Editing a nanobody against a Candidatus Shapirobacteria toxin

The target is a toxin from Candidatus Shapirobacteria, or possibly one domain of it: MKFEPLNFQWDEGNQNKNWQKHQVSKTESEEIFFDNYKIVINDFLHSDKEKRWILFGKTKQKRILYTVFTIRKKIIRIISARDANKKEKKLYEKKARNSKIQK

The starting nanobody, numbered sequentially like the target, is: QVQLQESGGGLVQAGGSLRLSCTTSGRTDDPYILSWFRQAPGEEREFVGAIDTLYGRTDYADSVKGRFTISRDNAKNTFYLQMNSLKTEDTAVYYCAARLMTTRVGEEPPRYWGQGTQVTVSS

Here is the predicted structure of the unmutated complex.
Amino acid sequence: MKFEPLNFQWDEGNQNKNWQKHQVSKTESEEIFFDNYKIVINDFLHSDKEKRWILFGKTKQKRILYTVFTIRKKIIRIISARDANKKEKKLYEKKARNSKIQK
Amino acid sequence: QVQLQESGGGLVQAGGSLRLSCTTSGRTDDPYILSWFRQAPGEEREFVGAIDTLYGRTDYADSVKGRFTISRDNAKNTFYLQMNSLKTEDTAVYYCAARLMTTRVGEEPPRYWGQGTQVTVSS
Repeated sequence: MKFEPLNFQWDEGNQNKNWQKHQVSKTESEEIFFDNYKIVINDFLHSDKEKRWILFGKTKQKRILYTVFTIRKKIIRIISARDANKKEKKLYEKKARNSKIQK
Repeated sequence: QVQLQESGGGLVQAGGSLRLSCTTSGRTDDPYILSWFRQAPGEEREFVGAIDTLYGRTDYADSVKGRFTISRDNAKNTFYLQMNSLKTEDTAVYYCAARLMTTRVGEEPPRYWGQGTQVTVSS
């Protein structure tokens, strides 16, 4: 029997910096991983190096975030989180609209 | 749907240079990973390099790092493979390809492919 809960790693290296730089709380940066309309994209096509991922997602307060994260042994380490810029918001909104209005 | 067309292949002497072009057309408003692959006779197709259309980040196979460079010209809907210091081992059919950045990494091959262009490097 196997259990794979979604877990986040927080330490001195990452726990406060997104609040200090971008006013994004730990709670907000975790919320977007549970957004049904989140977008996950890769950094590069092919690599043996530790990969970074980009997530665009909406918080419970309707804030659209850009988040960079890594995964090690099924644990998520959030590297940075900030408000999405205009281009990133448009990408998110287009995908969310298309998912709700299936044609 | 994205359509891709390579050009610029040909015969070149070892140590020389060649620039391949890939023109994209169709729906290009979504973010893509634009890639070059190559295939020598009797071998499997291999990754050469890629560029993303959202942030312009690049990645290359170890065998071509420092010799090959990918760039884009958004105004012409074209991306390029600049090949320098060519070796006979670089002889292959070169393909450009595209995949949506929103697909999961490594689980799907590029969906859109060009027809290929021959590059022959003579000693």

Every structure and every effect on binding described here comes from computational prediction, and none is measured.

Round 1 applies M101F+T102F to the nanobody's CDR3 loop, and predicted binding is weaker. Phe101 rests on target Ile41 as methionine did, while Phe102 keeps threonine's contacts with target Ile39 and Ile41 and adds Leu91. Binder Leu54 also reaches that leucine, but binder Asp29 loses its salt bridge to target Lys94. This round cannot separate the two edits, and the starting design remains the running best.

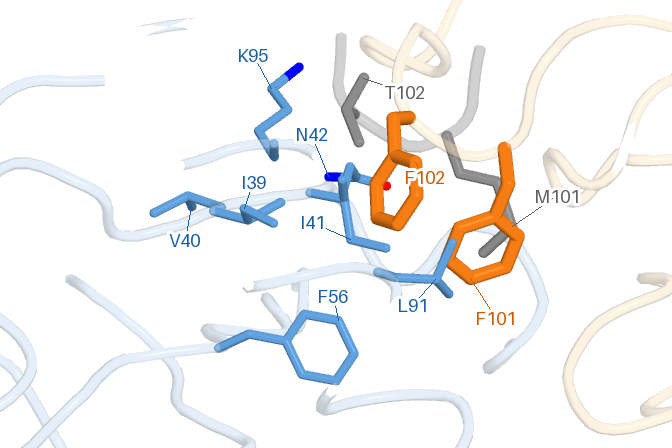
M101F+T102F is shown with old side chains in gray, new ones in orange and target residues, including Ile39, Ile41 and Leu91, in blue. The close-ups each come from a single predicted structure, whose polar contacts are dashed; the discussion ignores those that don't recur across predictions.

In round 2, D29Q in CDR1 leaves predicted binding about the same. Aspartate forms a salt bridge with target Lys94, whereas neutral glutamine only grazes it, which suggests that this charge pair contributes little.

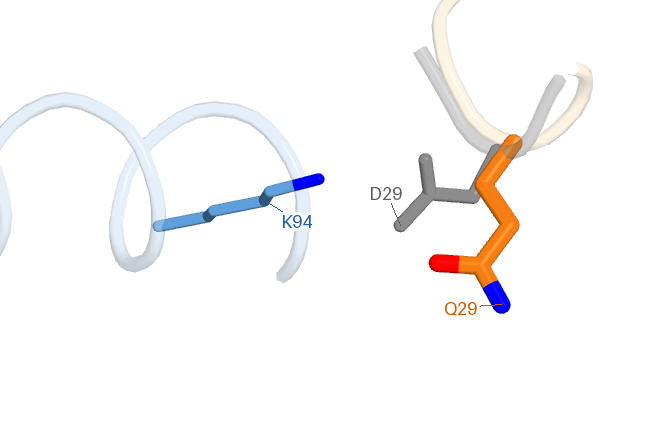
D29Q is shown with target Lys94.

Round 3 tries R99W in CDR3, with little change in predicted binding. Arginine hardly reaches target Leu45, while tryptophan lies against target Phe44. The pose shifts and binder Asp30 loses its salt bridge to target Lys94, so gain and loss may cancel.

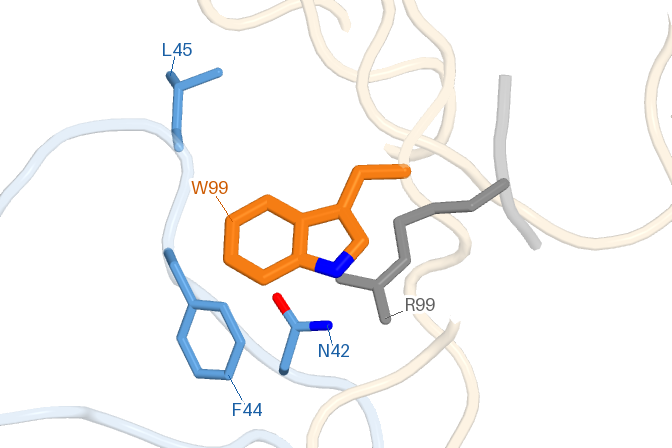
R99W is shown with target Asn42, Phe44 and Leu45.

R57E, the CDR2 edit of round 4, is predicted to diminish binding. Arginine's salt bridge with target Asp43 gives way to glutamate's contacts with target Leu45 and His46, including a hydrogen bond to the histidine. These apparently cannot make up for replacing a positive charge with a negative one near an aspartate.

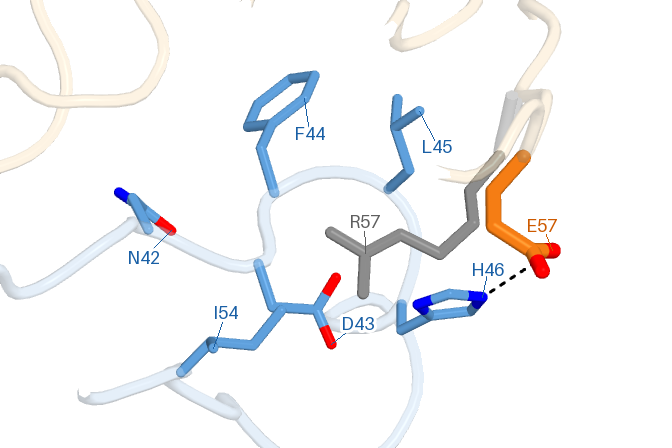
R57E is shown with target Asp43, Leu45 and His46.

Round 5 places V105Y in CDR3, and predicted binding holds roughly level. Valine just brushes target Asn42 and tyrosine finds no lasting partner, so there seems to be little lost or gained.

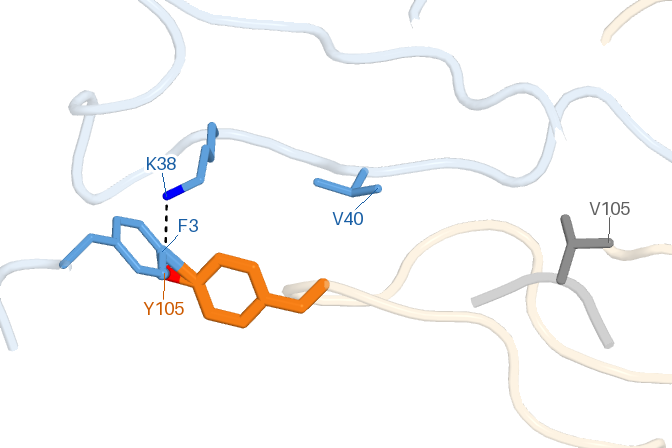
V105Y is shown with target Phe3, Lys38 and Val40, with the old binder overlaid on the new pose.

Round 6 tests T102F alone, and predicted binding is essentially unchanged. The ring retains threonine's contacts with target Ile39 and Ile41 and extends to Leu91 and Lys95, so touching more of the target need not help. Since this edit is tolerated, the loss in round 1 probably comes from M101F or from having the two rings side by side.

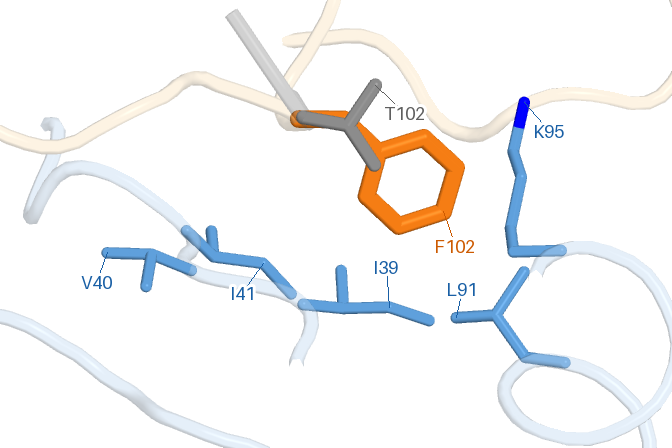
T102F is shown with target Ile39, Ile41, Leu91 and Lys95.

With D30Y+R99Y in round 7, predicted binding stays close to that of the running best. Binder position 30 exchanges its salt bridge to target Lys94 for a hydrogen bond to Asn98, and Tyr99 skims target Phe44 instead of Leu45. The pose moves, giving binder Asp29 a backbone hydrogen bond to target Lys94, binder Val105 a contact with target Phe69, and binder Glu108 a salt bridge to target Lys51. The rearrangement looks like an even trade.

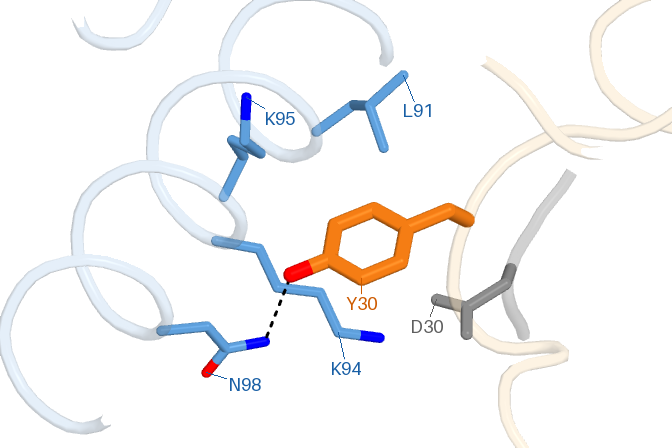
D30Y is shown with target Leu91, Lys94, Lys95 and Asn98.

Round 8 introduces T102R, which has little effect on predicted binding. Arginine keeps the contact with target Ile39, gives up Ile41 and lies against Lys95, bringing like charges together. Binder Met101 gains a backbone hydrogen bond with target Asn42, while binder Asp30 loses its bridge to target Lys94. Position 102 appears to accept quite different side chains.

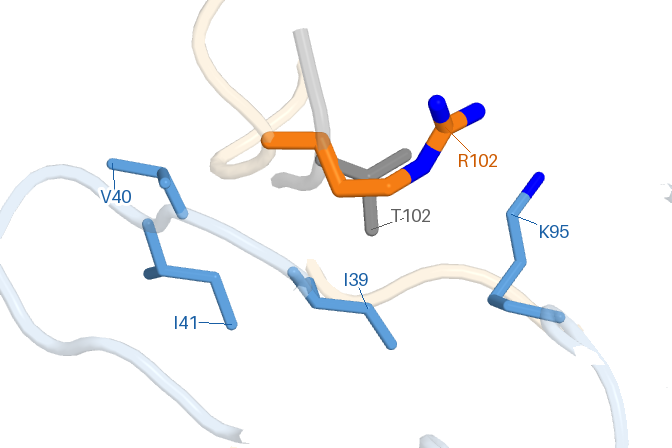
T102R is shown with target Ile39, Ile41 and Lys95.

In round 9, M101W is predicted to diminish binding. Methionine sits on target Ile41, and tryptophan reaches Ile54 and Phe56 as well, so the contacts alone do not explain the loss. Together with round 1, the result suggests that this hydrophobic patch accommodates a slim, flexible chain better than a rigid aromatic ring.

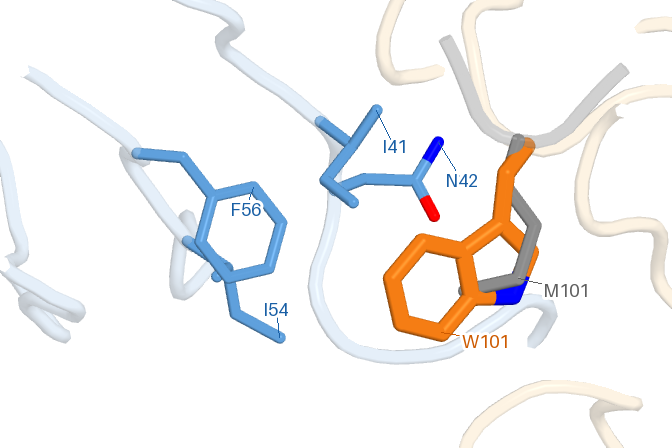
M101W is shown with target Ile41, Ile54 and Phe56.

Round 10 combines Y55V+M101L, and predicted binding is much weaker. In the running best, Tyr55 of CDR2 leans on target Ile54 and hydrogen-bonds to target Glu88, while Met101 covers target Ile41. The edited nanobody cannot be placed reliably, so there are no new contacts to interpret, and this round alone cannot assign the loss to either edit.

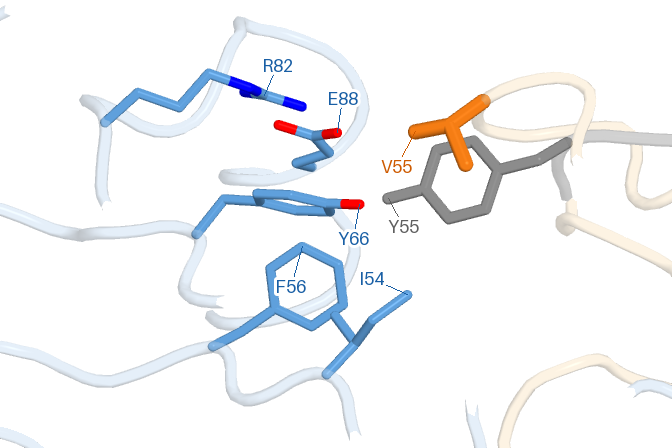
Y55V is shown with target Ile54, Phe56 and Glu88.

Round 11 makes the single edit Y55I, which is predicted to diminish binding sharply. Again no dependable pose emerges. Isoleucine, like valine, is hydrophobic but lacks tyrosine's reach, its ring and the hydroxyl that can bond to target Glu88. Losing these could be enough to account for round 10 too.

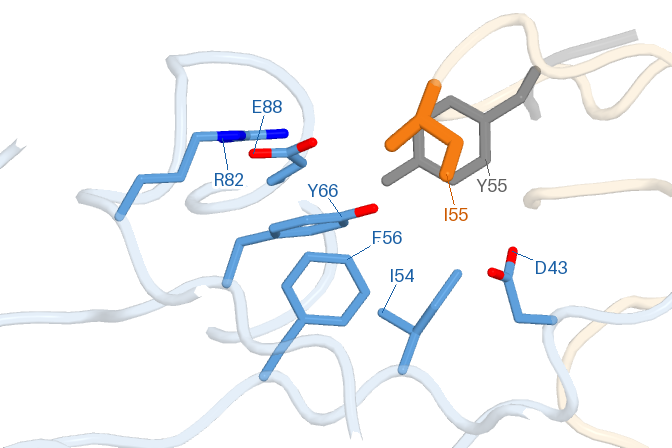
Y55I is shown with target Ile54, Tyr66 and Glu88.

For R57L+D59M in round 12, predicted binding is weaker. Binder Arg57 pairs with target Asp43 and binder Asp59 lies against target Phe44, but their hydrophobic replacements leave the pose uncertain. The result fits the need for a positive charge suggested by round 4, although D59M may share the responsibility.

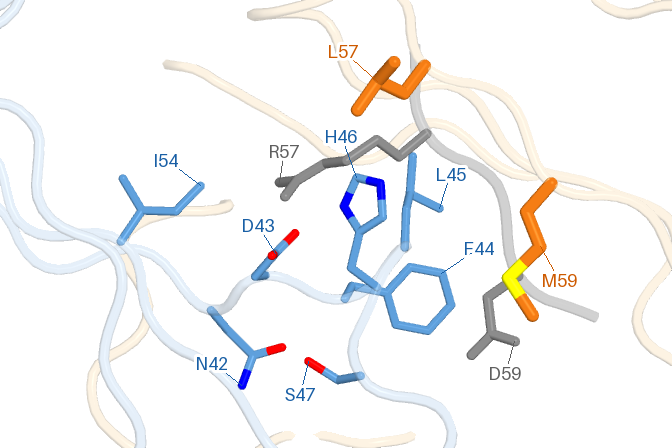
R57L+D59M is shown with target Asp43, Phe44 and Leu45.

Round 13 brings L54F to CDR2 and is predicted to boost binding. Phenylalanine preserves leucine's packing and backbone hydrogen bond with target Lys87, and spreads onto Glu88 and Leu91. A broad, flat ring plausibly covers this helical surface more fully. Elsewhere, binder Met101 gains a backbone hydrogen bond with target Asn42, and binder Asp30 loses its bridge to target Lys94. The L54F design becomes the running best, and its contacts are now the reference.

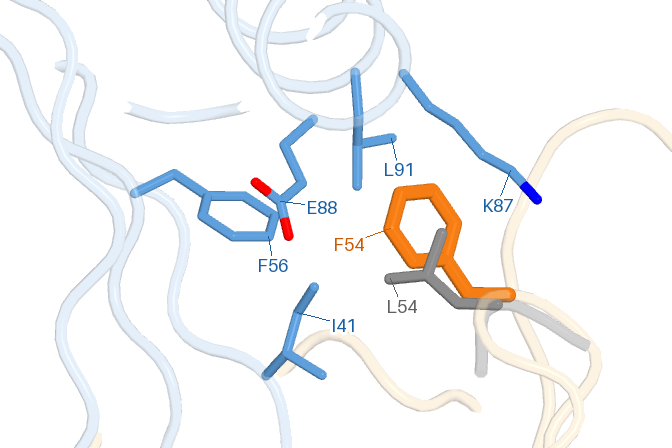
L54F is shown with target Lys87, Glu88 and Leu91.

Round 14 adds P31V+Y55H, and predicted binding weakens. Binder Pro31 rests on target Leu91, whereas valine makes no stable contact. His55 keeps tyrosine's hydrogen bond to target Glu88 but no longer packs against it. As the pose shifts, binder Tyr32 meets target Ile41 and binder Met101 meets target Ile39 and Leu91. However, the backbone bonds from binder Met101 and Thr103 to target Asn42 and Val40 disappear, as does a salt bridge from binder Asp59 to target Lys49. Disturbing that backbone pairing may be the cost, and either edit could cause it.

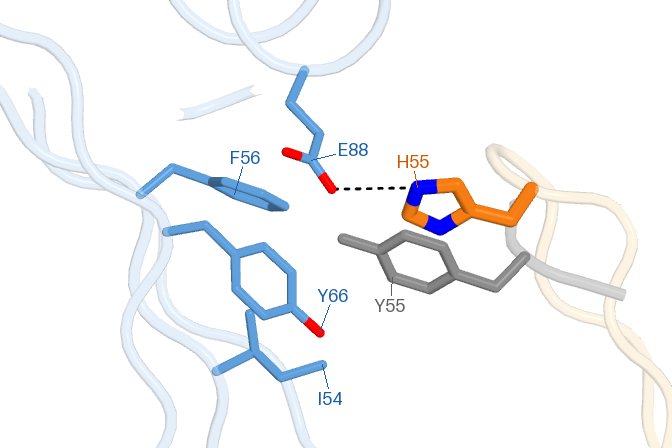
Y55H is shown with target Ile54, Phe56, Tyr66 and Glu88.

T103V in round 15 makes no appreciable difference to predicted binding. Valine resembles threonine in shape and keeps both the packing and the backbone hydrogen bond with target Val40, so the threonine hydroxyl seems dispensable.

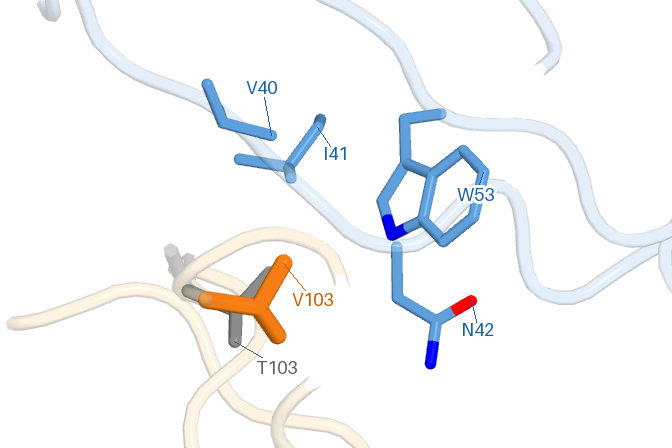
T103V is shown with target Val40, Asn42 and Trp53.

Round 16 tries F54Q+R57N, and predicted binding falls steeply. The edits remove both the ring that covers target Lys87, Glu88 and Leu91 and the charge that pairs with target Asp43, and no trustworthy pose remains. Neutral amides probably replace these features poorly, though each edit's share is unknown.

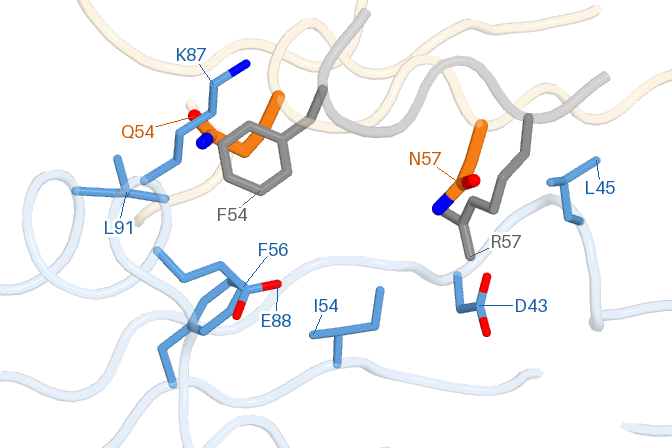
F54Q+R57N is shown with target Asp43, Lys87, Glu88 and Leu91.

In round 17, T103I+E108P leaves predicted binding about where it was. Ile103 maintains the backbone bond to target Val40, while its packing moves from that residue to Asn42. Pro108 gives up glutamate's contact with target Phe44, and binder Asp59 loses its bridge to target Lys49, both apparently at little net cost. The running best still carries only L54F.

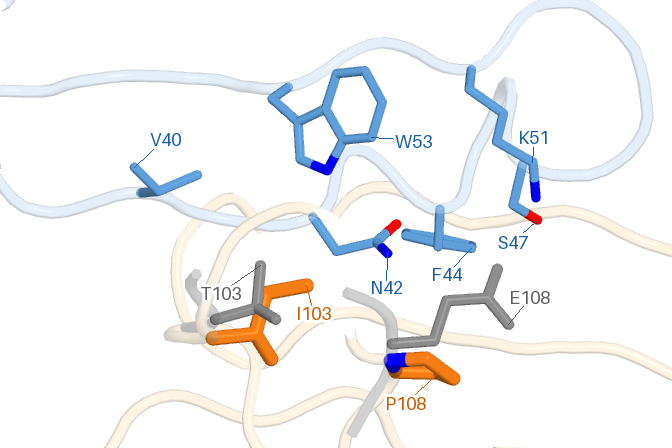
T103I+E108P is shown with target Val40, Asn42 and Phe44.

Round 18 applies T102I+V105I, and predicted binding is stronger. Ile102 keeps threonine's contact with target Ile39 and adds Lys95, while Ile105 sits on target Val40 and Phe69, as valine does in the running best. Binder Ile33 moves from target Leu45 to Phe44, binder Ala50 joins it there, and binder Phe54 reaches target Phe56. Binder Phe47 parts from target His46, and binder Asp59 from target Lys49. Slightly larger aliphatic chains may fit the target's hydrophobic strand residues more snugly, but neither edit is tested alone. Both are carried forward.

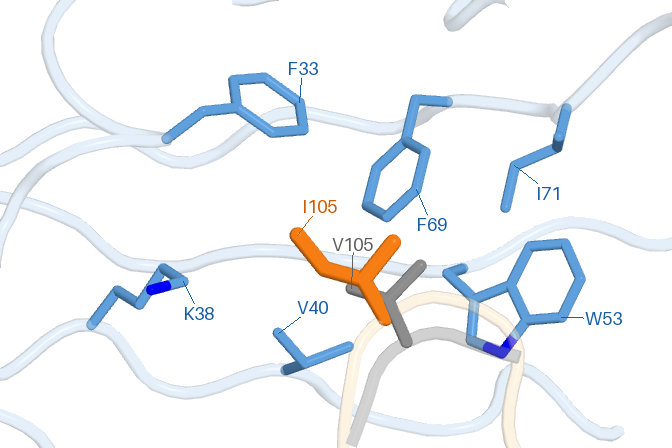
V105I is shown with target Val40, Trp53 and Phe69.

The best design overall is L54F+T102I+V105I. Its predicted binding is much stronger than that of the starting nanobody, with moderate confidence in the modelled interface. Its sequence is: QVQLQESGGGLVQAGGSLRLSCTTSGRTDDPYILSWFRQAPGEEREFVGAIDTFYGRTDYADSVKGRFTISRDNAKNTFYLQMNSLKTEDTAVYYCAARLMITRIGEEPPRYWGQGTQVTVSS

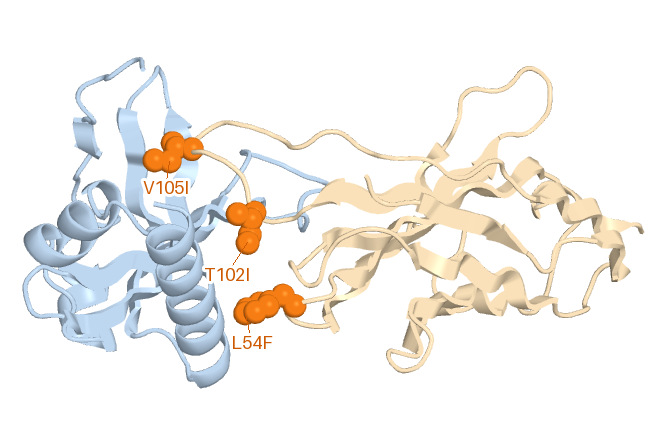
The whole final complex is shown with the target in pale blue, the binder in pale orange and the side chains that differ from the start as orange spheres.

Against this target, the predictions favor a binder anchored by CDR2 and CDR3. In CDR2, they favor phenylalanine at 54 to cover target Phe56, Lys87, Glu88 and Leu91, tyrosine at 55 to pack against and hydrogen-bond to target Glu88, and positively charged arginine at 57 to pair with target Asp43. In CDR3, they favor backbone pairing from positions 101 and 103 to target Asn42 and Val40, with flexible methionine at 101 and threonine, valine or isoleucine at 103. Isoleucines at 102 and 105 are favored as a pair, over target Ile39, Val40 and Phe69.

The predictions argue against aromatic rings at binder position 101, branched aliphatic chains at 55 and removing the positive charge at 57. Aromatics at 99, 102 or 105 bring no predicted benefit, and the CDR1 salt bridges to target Lys94 appear individually expendable, so extra contacts are worth seeking only where the CDR2 anchors and the CDR3 backbone pairing stay intact.